Designing a nanobody against a Neisseria cold-shock protein

A leucine on a small helix, flanked by loops, sits at the center of this site on a Neisseria cold-shock protein. The binder is a nanobody, numbered sequentially along its chain rather than by an antibody scheme. All structures and binding effects here are predicted by computer, and none was measured.

Target sequence: MRYYGTITRWNSKRGFGAATIEDTGQEIFLALAAFTTLTRLPAEGQHISFNITEGRRGRKEAENVCFTLDCADCFDVLVPPPKNPSPANRPSSA

Starting nanobody: DVQLQASGGGSVQAGGSLRLSCVASQNIDDDYLLGWYRQVPGSQRERVALIYGEYTDLAGSVEGRFTISRDNAKNSIYLQMNNLKPEDSAVYYCRALGNGDYWGQGTQVTVSS

Here is the predicted structure of the unmutated complex.
């Protein structure tokens, strides 16, 4: 089942935090490795979608996490010029 | 802008080891997410390892065999690859994600049986 929420806490030194589900306010543990594609660093206030799984010690945690702004078919920001002149060479999608 | 130079690839027999290095052109502090990715022709690029501050993560397929580390004094990140298998053959790319998203040009790893 897919959930939508917001990153409400993020510890940049340790690479984890919490997502809060929009409809319920339930907090879910969020680790950096749970993001399937990292286009930006996680930060408080960002909108994400995710599944919930049972992690170690039985704690519920997010998995298959995506930033909702990264929907390639959903946002104008992903219909850019043929190549972004950014400093990074991107051999394939991240 | 950060430029990344990956090196250390090569050919090795199965069971062997290689150490990949990636040197950044400027200071890459703990605010950067650093990682190694790999890609085989005809396949999607896959994430191999991440390091971010004190956080590290390795893909399940390489856990226990690979180690990611960093040396802030040398602006470098490393991937130690032990017990290499033919399925580890790929072009390996380093990445630095922070105020920008920067990729190295890749280094080829070839593991023969």
């Amino acid at each position: 089942m897919r959930y939508y929420g917001t990153i409400t806490r993020w510890n940049s030194k340790r690479g984890f935090g919490a997502a809060t589900i929009e409809d319920t306010g339930q907090e879910i543990f969020l680790a950096l490795a749970a993001f399937t594609t990292l286009t930006r660093l996680p930060a408080e206030g960002q909108h994400i979608s995710f599944n919930i799984t049972e992690g170690r010690r039985g704690r519920k945690e997010a998995e298959n996490v995506c930033f909702t702004l990264d929907c390639a078919d959903c946002f104008d920001v992903l219909v850019p010029p043929p190549k972004n002149p950014s400093p990074a060479n991107r051999p394939s999608s991240a | 802008d950060v430029q990344l130079q990956a090196s250390g690839g090569g050919s090795v027999q199965a069971g062997g080891s290689l150490r990949l290095s990636c040197v950044a052109s400027q200071n890459i502090d703990d605010d950067y997410l650093l990682g190694w990715y790999r890609q085989v022709p005809g396949s999607q690029r896959e994430r191999v390892a991440l390091i971010y501050g004190e956080y590290t993560d390795l893909a399940g397929s390489v856990e226990g065999r690979f180690t990611i580390s960093r040396d802030n004094a040398k602006n470098s990140i490393y991937l130690q690859m032990n017990n290499l298998k033919p399925e580890d053959s790929a072009v390996y790319y380093c990445r630095a994600l922070g105020n920008g998203d920067y990729w190295g040009q890749g280094t080829q790893v070839t593991v023969s049986s």

Each step changes the baseline, meaning the best design so far. Changes always refer to the binder.

Q: Binder Glu54, in CDR2, forms a backbone-to-backbone hydrogen bond with target Lys13. Is the predicted effect of E54P on affinity enhancing, neutral or detrimental?

A: Detrimental. The variant cannot be placed on the target reliably. Proline lacks a backbone NH and restricts the loop's shape, and either could disrupt that bond.

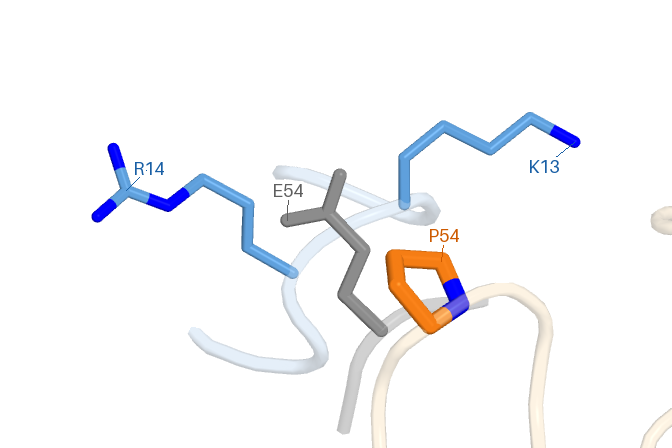
E54P near target Lys13 and Arg14, with the old side chain gray, the new one orange and target residues blue. Throughout, dashed lines are the polar contacts of just the one model drawn; some don't hold up in repeat predictions, and the text doesn't count them.

Q: Binder Asp101, in CDR3, has no stable contact with the target. Might D101S make this a weaker predicted binder?

A: Not weaker, just about equivalent, so the baseline stands. The binder shifts position, but serine makes no lasting contact either, suggesting that the charge here matters little.

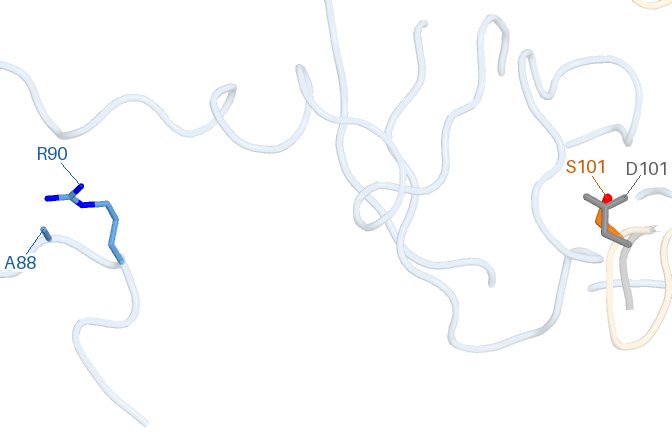
D101S with target Ala88 and Arg90.

Q: Binder Tyr52, in CDR2, lies against target Ser12, Gly15, Leu32 and Leu41. Does Y52L strengthen predicted binding?

A: Yes, it does, and Y52L joins the baseline. Leucine keeps only Ser12 and Leu32, and binder Leu97 loses target Leu41. A smaller hydrophobic side chain may fit beside target Leu32 more comfortably than a ring, despite touching less.

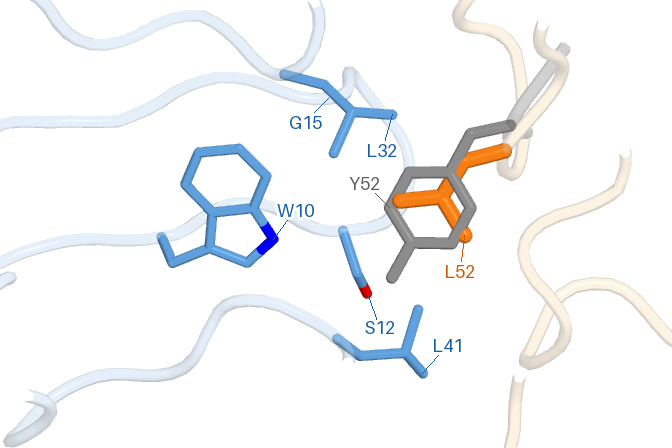
Y52L with target Trp10, Ser12, Gly15, Leu32 and Leu41.

Q: Binder Leu52 now rests on target Ser12 and Leu32. Does L52V leave predicted binding unchanged?

A: No, it goes down. Valine only grazes target Ser12, Lys13 and Leu32, and the binder moves, with its Leu97 regaining target Leu41. Valine is probably too short to fill the space.

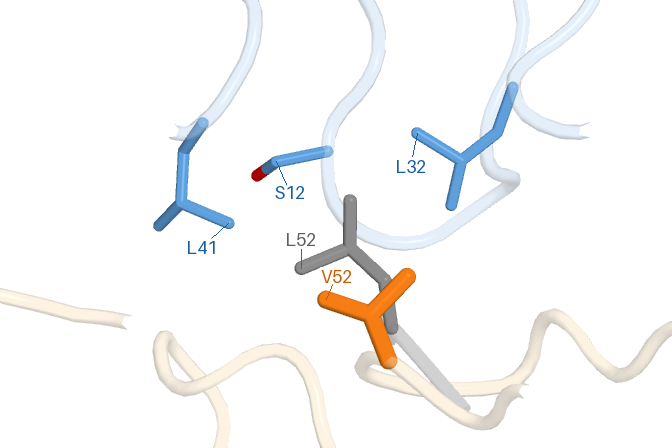
L52V with target Ser12, Leu32 and Leu41.

Q: Binder Asp57, in CDR2, sits against target Ala33. How would you classify D57H for predicted affinity: enhancing, neutral or detrimental?

A: Enhancing, and D57H is carried forward. Histidine touches the same alanine, so no new partner explains the gain. A largely uncharged ring may suit that methyl group better than a carboxylate does.

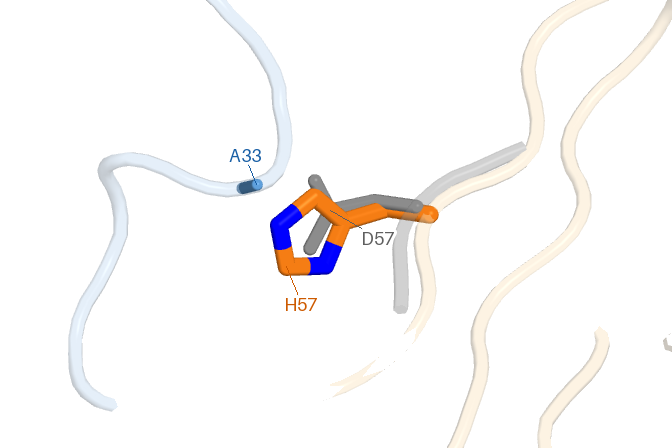
D57H with target Ala33.

Q: Binder Leu33, in CDR1, contacts target Leu32, Leu38 and Leu41, while binder Arg95, in CDR3, hydrogen-bonds to the backbone of Leu38. Would L33F/R95V make the modelled binder weaker?

A: Yes, much weaker, and no trustworthy bound arrangement emerges. Valine's side chain cannot replace arginine's hydrogen bond, and phenylalanine adds bulk, but this step alone cannot apportion the blame.

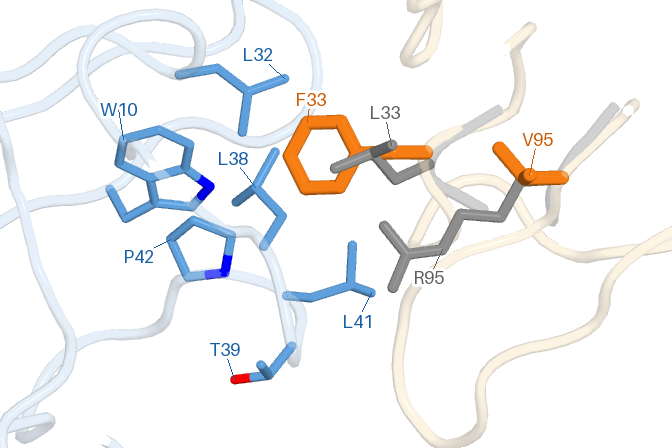
L33F/R95V laid onto the earlier design's pose, with target Trp10, Leu32, Leu38, Thr39, Leu41 and Pro42.

Q: Binder Thr56, in CDR2, has no consistent target contact, and Gly98, in CDR3, just brushes target Leu41. Does T56I/G98K strengthen computed binding?

A: Yes, it strengthens it, and both changes enter the baseline. Ile56 still has no regular partner, and Lys98 only skims target Leu41. The contacts do not explain the gain, and neither change can be credited alone.

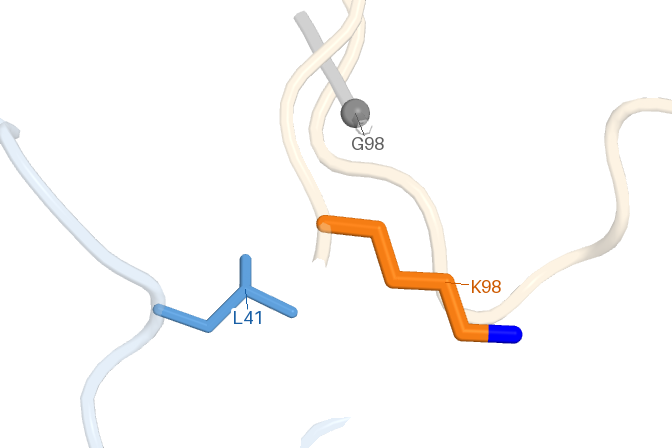
G98K with target Leu41.

Q: Binder Gly53, in CDR2, lightly touches target Ser12 and Lys13. Is binding expected to stay unchanged with G53N?

A: No, it falls. Asparagine meets both residues and hydrogen-bonds to the Ser12 backbone, but binder Leu33 loses target Leu32 and binder Leu52 loses Ser12. The added side chain seems to gain its contacts at its neighbors' expense.

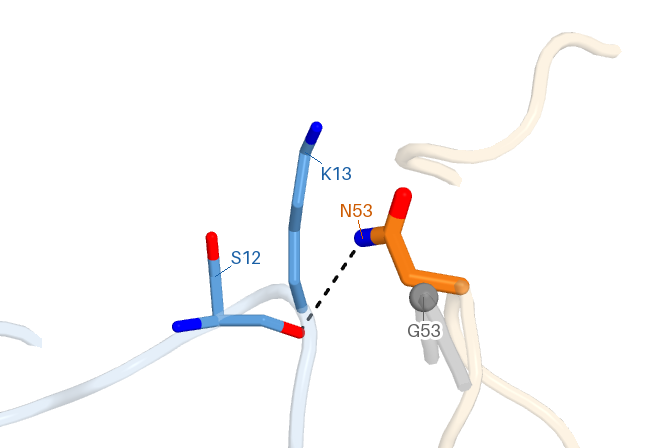
G53N with target Ser12 and Lys13.

Q: Binder Leu33 touches target Leu32, Leu38 and Leu41, and binder Leu52 touches Ser12 and Leu32. Is L33F/L52Y predicted to be enhancing, neutral or detrimental?

A: Detrimental. Phe33 keeps target Leu32 and Leu38, while Tyr52 reaches Ser12, Gly15, Leu32 and Leu41. Binder Tyr55 gains packing with target Ala33 and binder Leu97 with Leu41, but binder Leu50 loses Leu32. The decline fits the earlier preference for leucine at 52, though both changes could contribute.

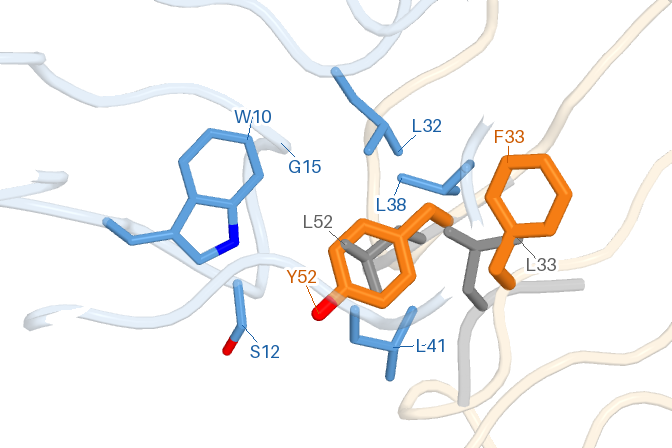
L33F/L52Y with target Trp10, Ser12, Gly15, Leu32, Leu38 and Leu41.

Q: Binder Leu58, in CDR2, makes no persistent contact with the target. Could you tell me whether L58Y weakens predicted binding?

A: It is no weaker, just comparable, and the baseline keeps leucine. Tyrosine also finds no steady partner, so this position probably lies outside the interface.

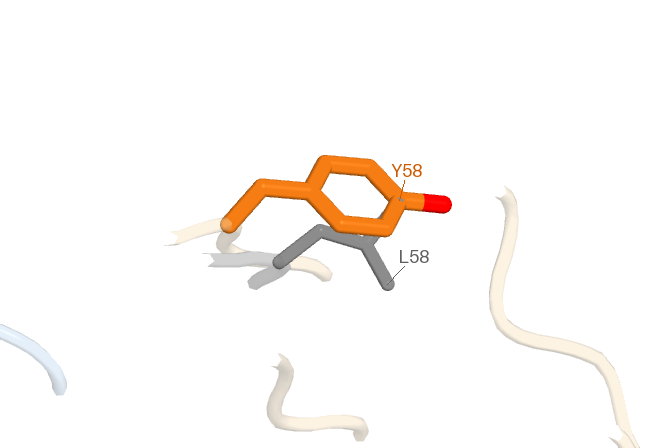
L58Y, with no target residue near enough to draw.

Q: Binder Gly53 makes only glancing contact with target Ser12 and Lys13. Does G53S strengthen modelled binding?

A: No, binding gets weaker. Serine leans on target Lys13, and again binder Leu33 loses target Leu32 and binder Leu52 loses Ser12. Since asparagine causes the same losses, the loop probably needs glycine's small size or its backbone freedom.

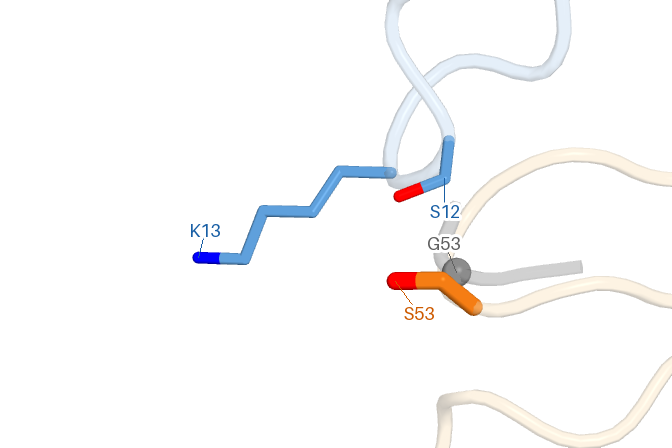
G53S with target Ser12 and Lys13.

Q: Binder Leu52 is seated against target Ser12 and Leu32. Does L52W leave computed binding where it was?

A: No, it drops sharply. Tryptophan spreads across target Trp10, Ser12, Leu32, Leu41 and Pro42. Binder Leu97 gains target Leu41, but binder Leu33 loses Leu38. With valine apparently too short and both aromatics too bulky, this spot seems to select for leucine's size and shape.

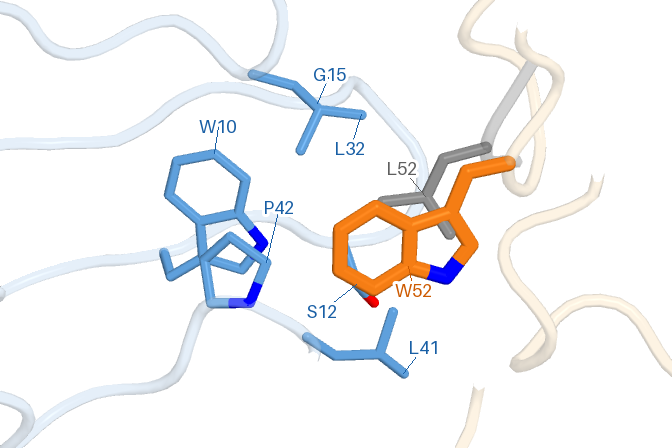
L52W with target Trp10, Ser12, Gly15, Leu32, Leu41 and Pro42.

Q: Binder Leu97, in CDR3, nestles against target Leu38, Thr39 and Arg40. Would you class the predicted effect of L97Y as enhancing, neutral or detrimental?

A: Strongly detrimental. The complex can no longer be modelled with confidence. A rigid aromatic ring may not fit against this target loop where a branched leucine does.

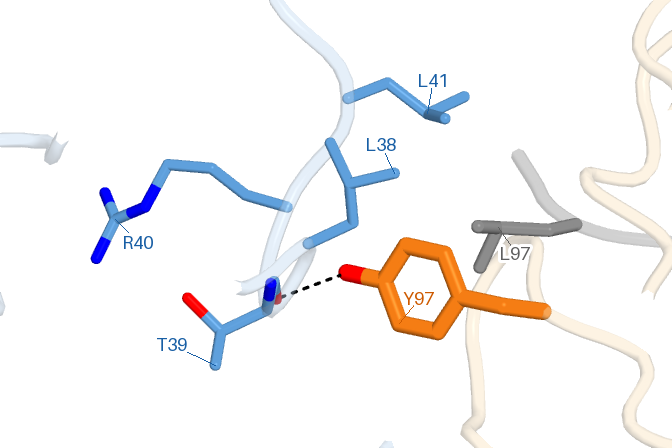
L97Y with target Leu38, Thr39, Arg40 and Leu41.

Q: Binder Leu33 lies among target Leu32, Leu38 and Leu41. Might L33F by itself give a weaker predicted binder?

A: Not weaker, roughly equal, so leucine stays. Phenylalanine gives up target Leu41, which binder Leu97 picks up, and binder Tyr55 gains packing with target Ala33. This tolerance suggests that R95V and L52Y drive the losses in the earlier pairs, although the R95V pair has a different baseline.

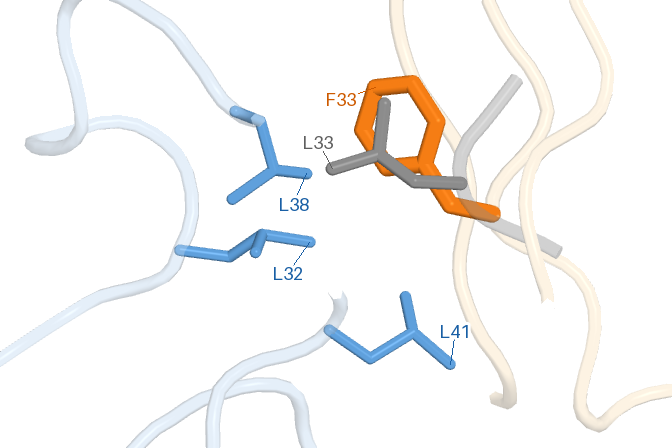
L33F with target Leu32, Leu38 and Leu41.

Q: Binder Leu97 contacts the target loop at Leu38, Thr39 and Arg40. Is L97F expected to strengthen binding?

A: No, binding gets far weaker. Phenylalanine touches target Thr39, Arg40 and Leu41 but loses Leu38, while binder Tyr55 gains packing with target Ala33. Since tyrosine also fares badly, the likely problem is the ring itself rather than a hydroxyl.

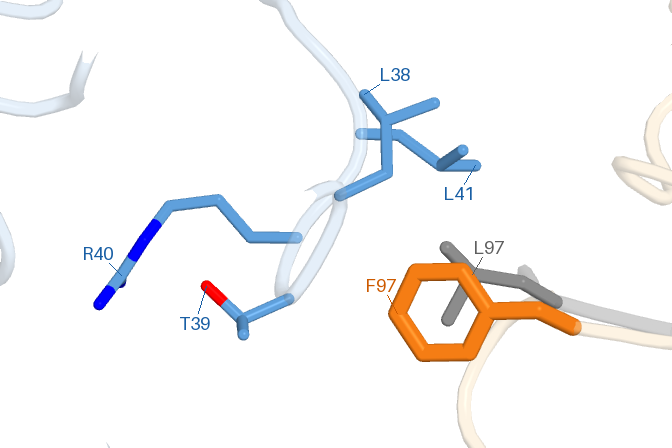
L97F with target Leu38, Thr39, Arg40 and Leu41.

Q: Binder Tyr55, in CDR2, covers target Arg14, Gly15 and Leu32 and hydrogen-bonds to the Ala33 backbone. Does Y55Q leave predicted binding unchanged?

A: No, it goes down steeply. Glutamine retains only Gly15. Binder Arg47 also loses its hydrogen bond to target Ala33, and binder Leu50 loses Leu32. Tyrosine probably braces this whole region by combining a broad ring with a well-placed hydroxyl.

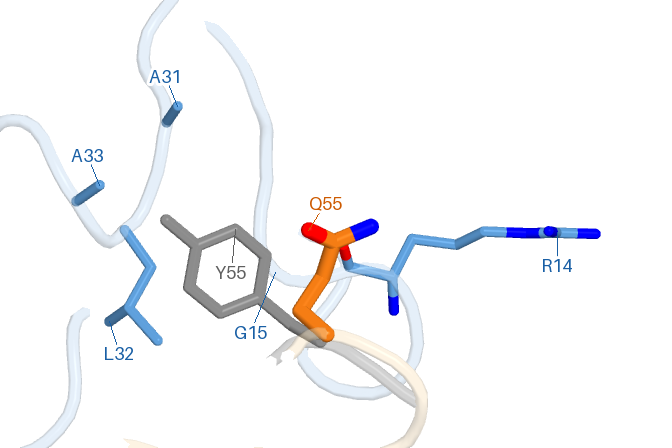
Y55Q with target Arg14, Gly15, Ala31, Leu32 and Ala33.

The best design overall carries Y52L/T56I/D57H/G98K. It is predicted to bind far better than the starting nanobody, with moderate confidence in the modelled interface.

Final sequence: DVQLQASGGGSVQAGGSLRLSCVASQNIDDDYLLGWYRQVPGSQRERVALILGEYIHLAGSVEGRFTISRDNAKNSIYLQMNNLKPEDSAVYYCRALKNGDYWGQGTQVTVSS

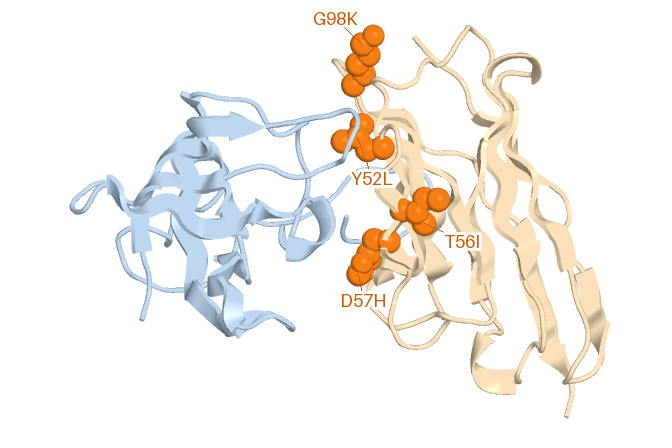
The final complex, with the target pale blue, the binder pale orange and side chains that differ from the start as orange spheres.

The predictions favor a binder that surrounds target Leu32 with well-fitted hydrophobic side chains, supplied here by Leu33, Leu50, Leu52 and Tyr55. Binder position 52 prefers leucine, whereas 33 accepts leucine or phenylalanine. Leucine at 97 suits the target loop from Leu38 to Arg40, and histidine at 57 does better than aspartate against target Ala33. Ile56 and Lys98 are favored as a pair, for reasons that remain unclear.

The modelled hydrogen bonds go to the target's backbone: binder Arg47 to Ala33 and Phe35, Tyr55 to Ala33, Arg95 to Leu38, and the Glu54 backbone to Lys13. The binder's framework also meets the target's tail, with Tyr37 and Trp103 against Ala94 and Arg45 against Ser92, though no step tests these contacts.

The predictions argue for keeping glycine at binder position 53, tyrosine at 55 and probably arginine at 95. They disfavor proline at 54, valine at 52, and aromatic rings at 52 or 97. On this target, a side chain that touches more residues often does worse than one that fits and leaves its neighbors in place.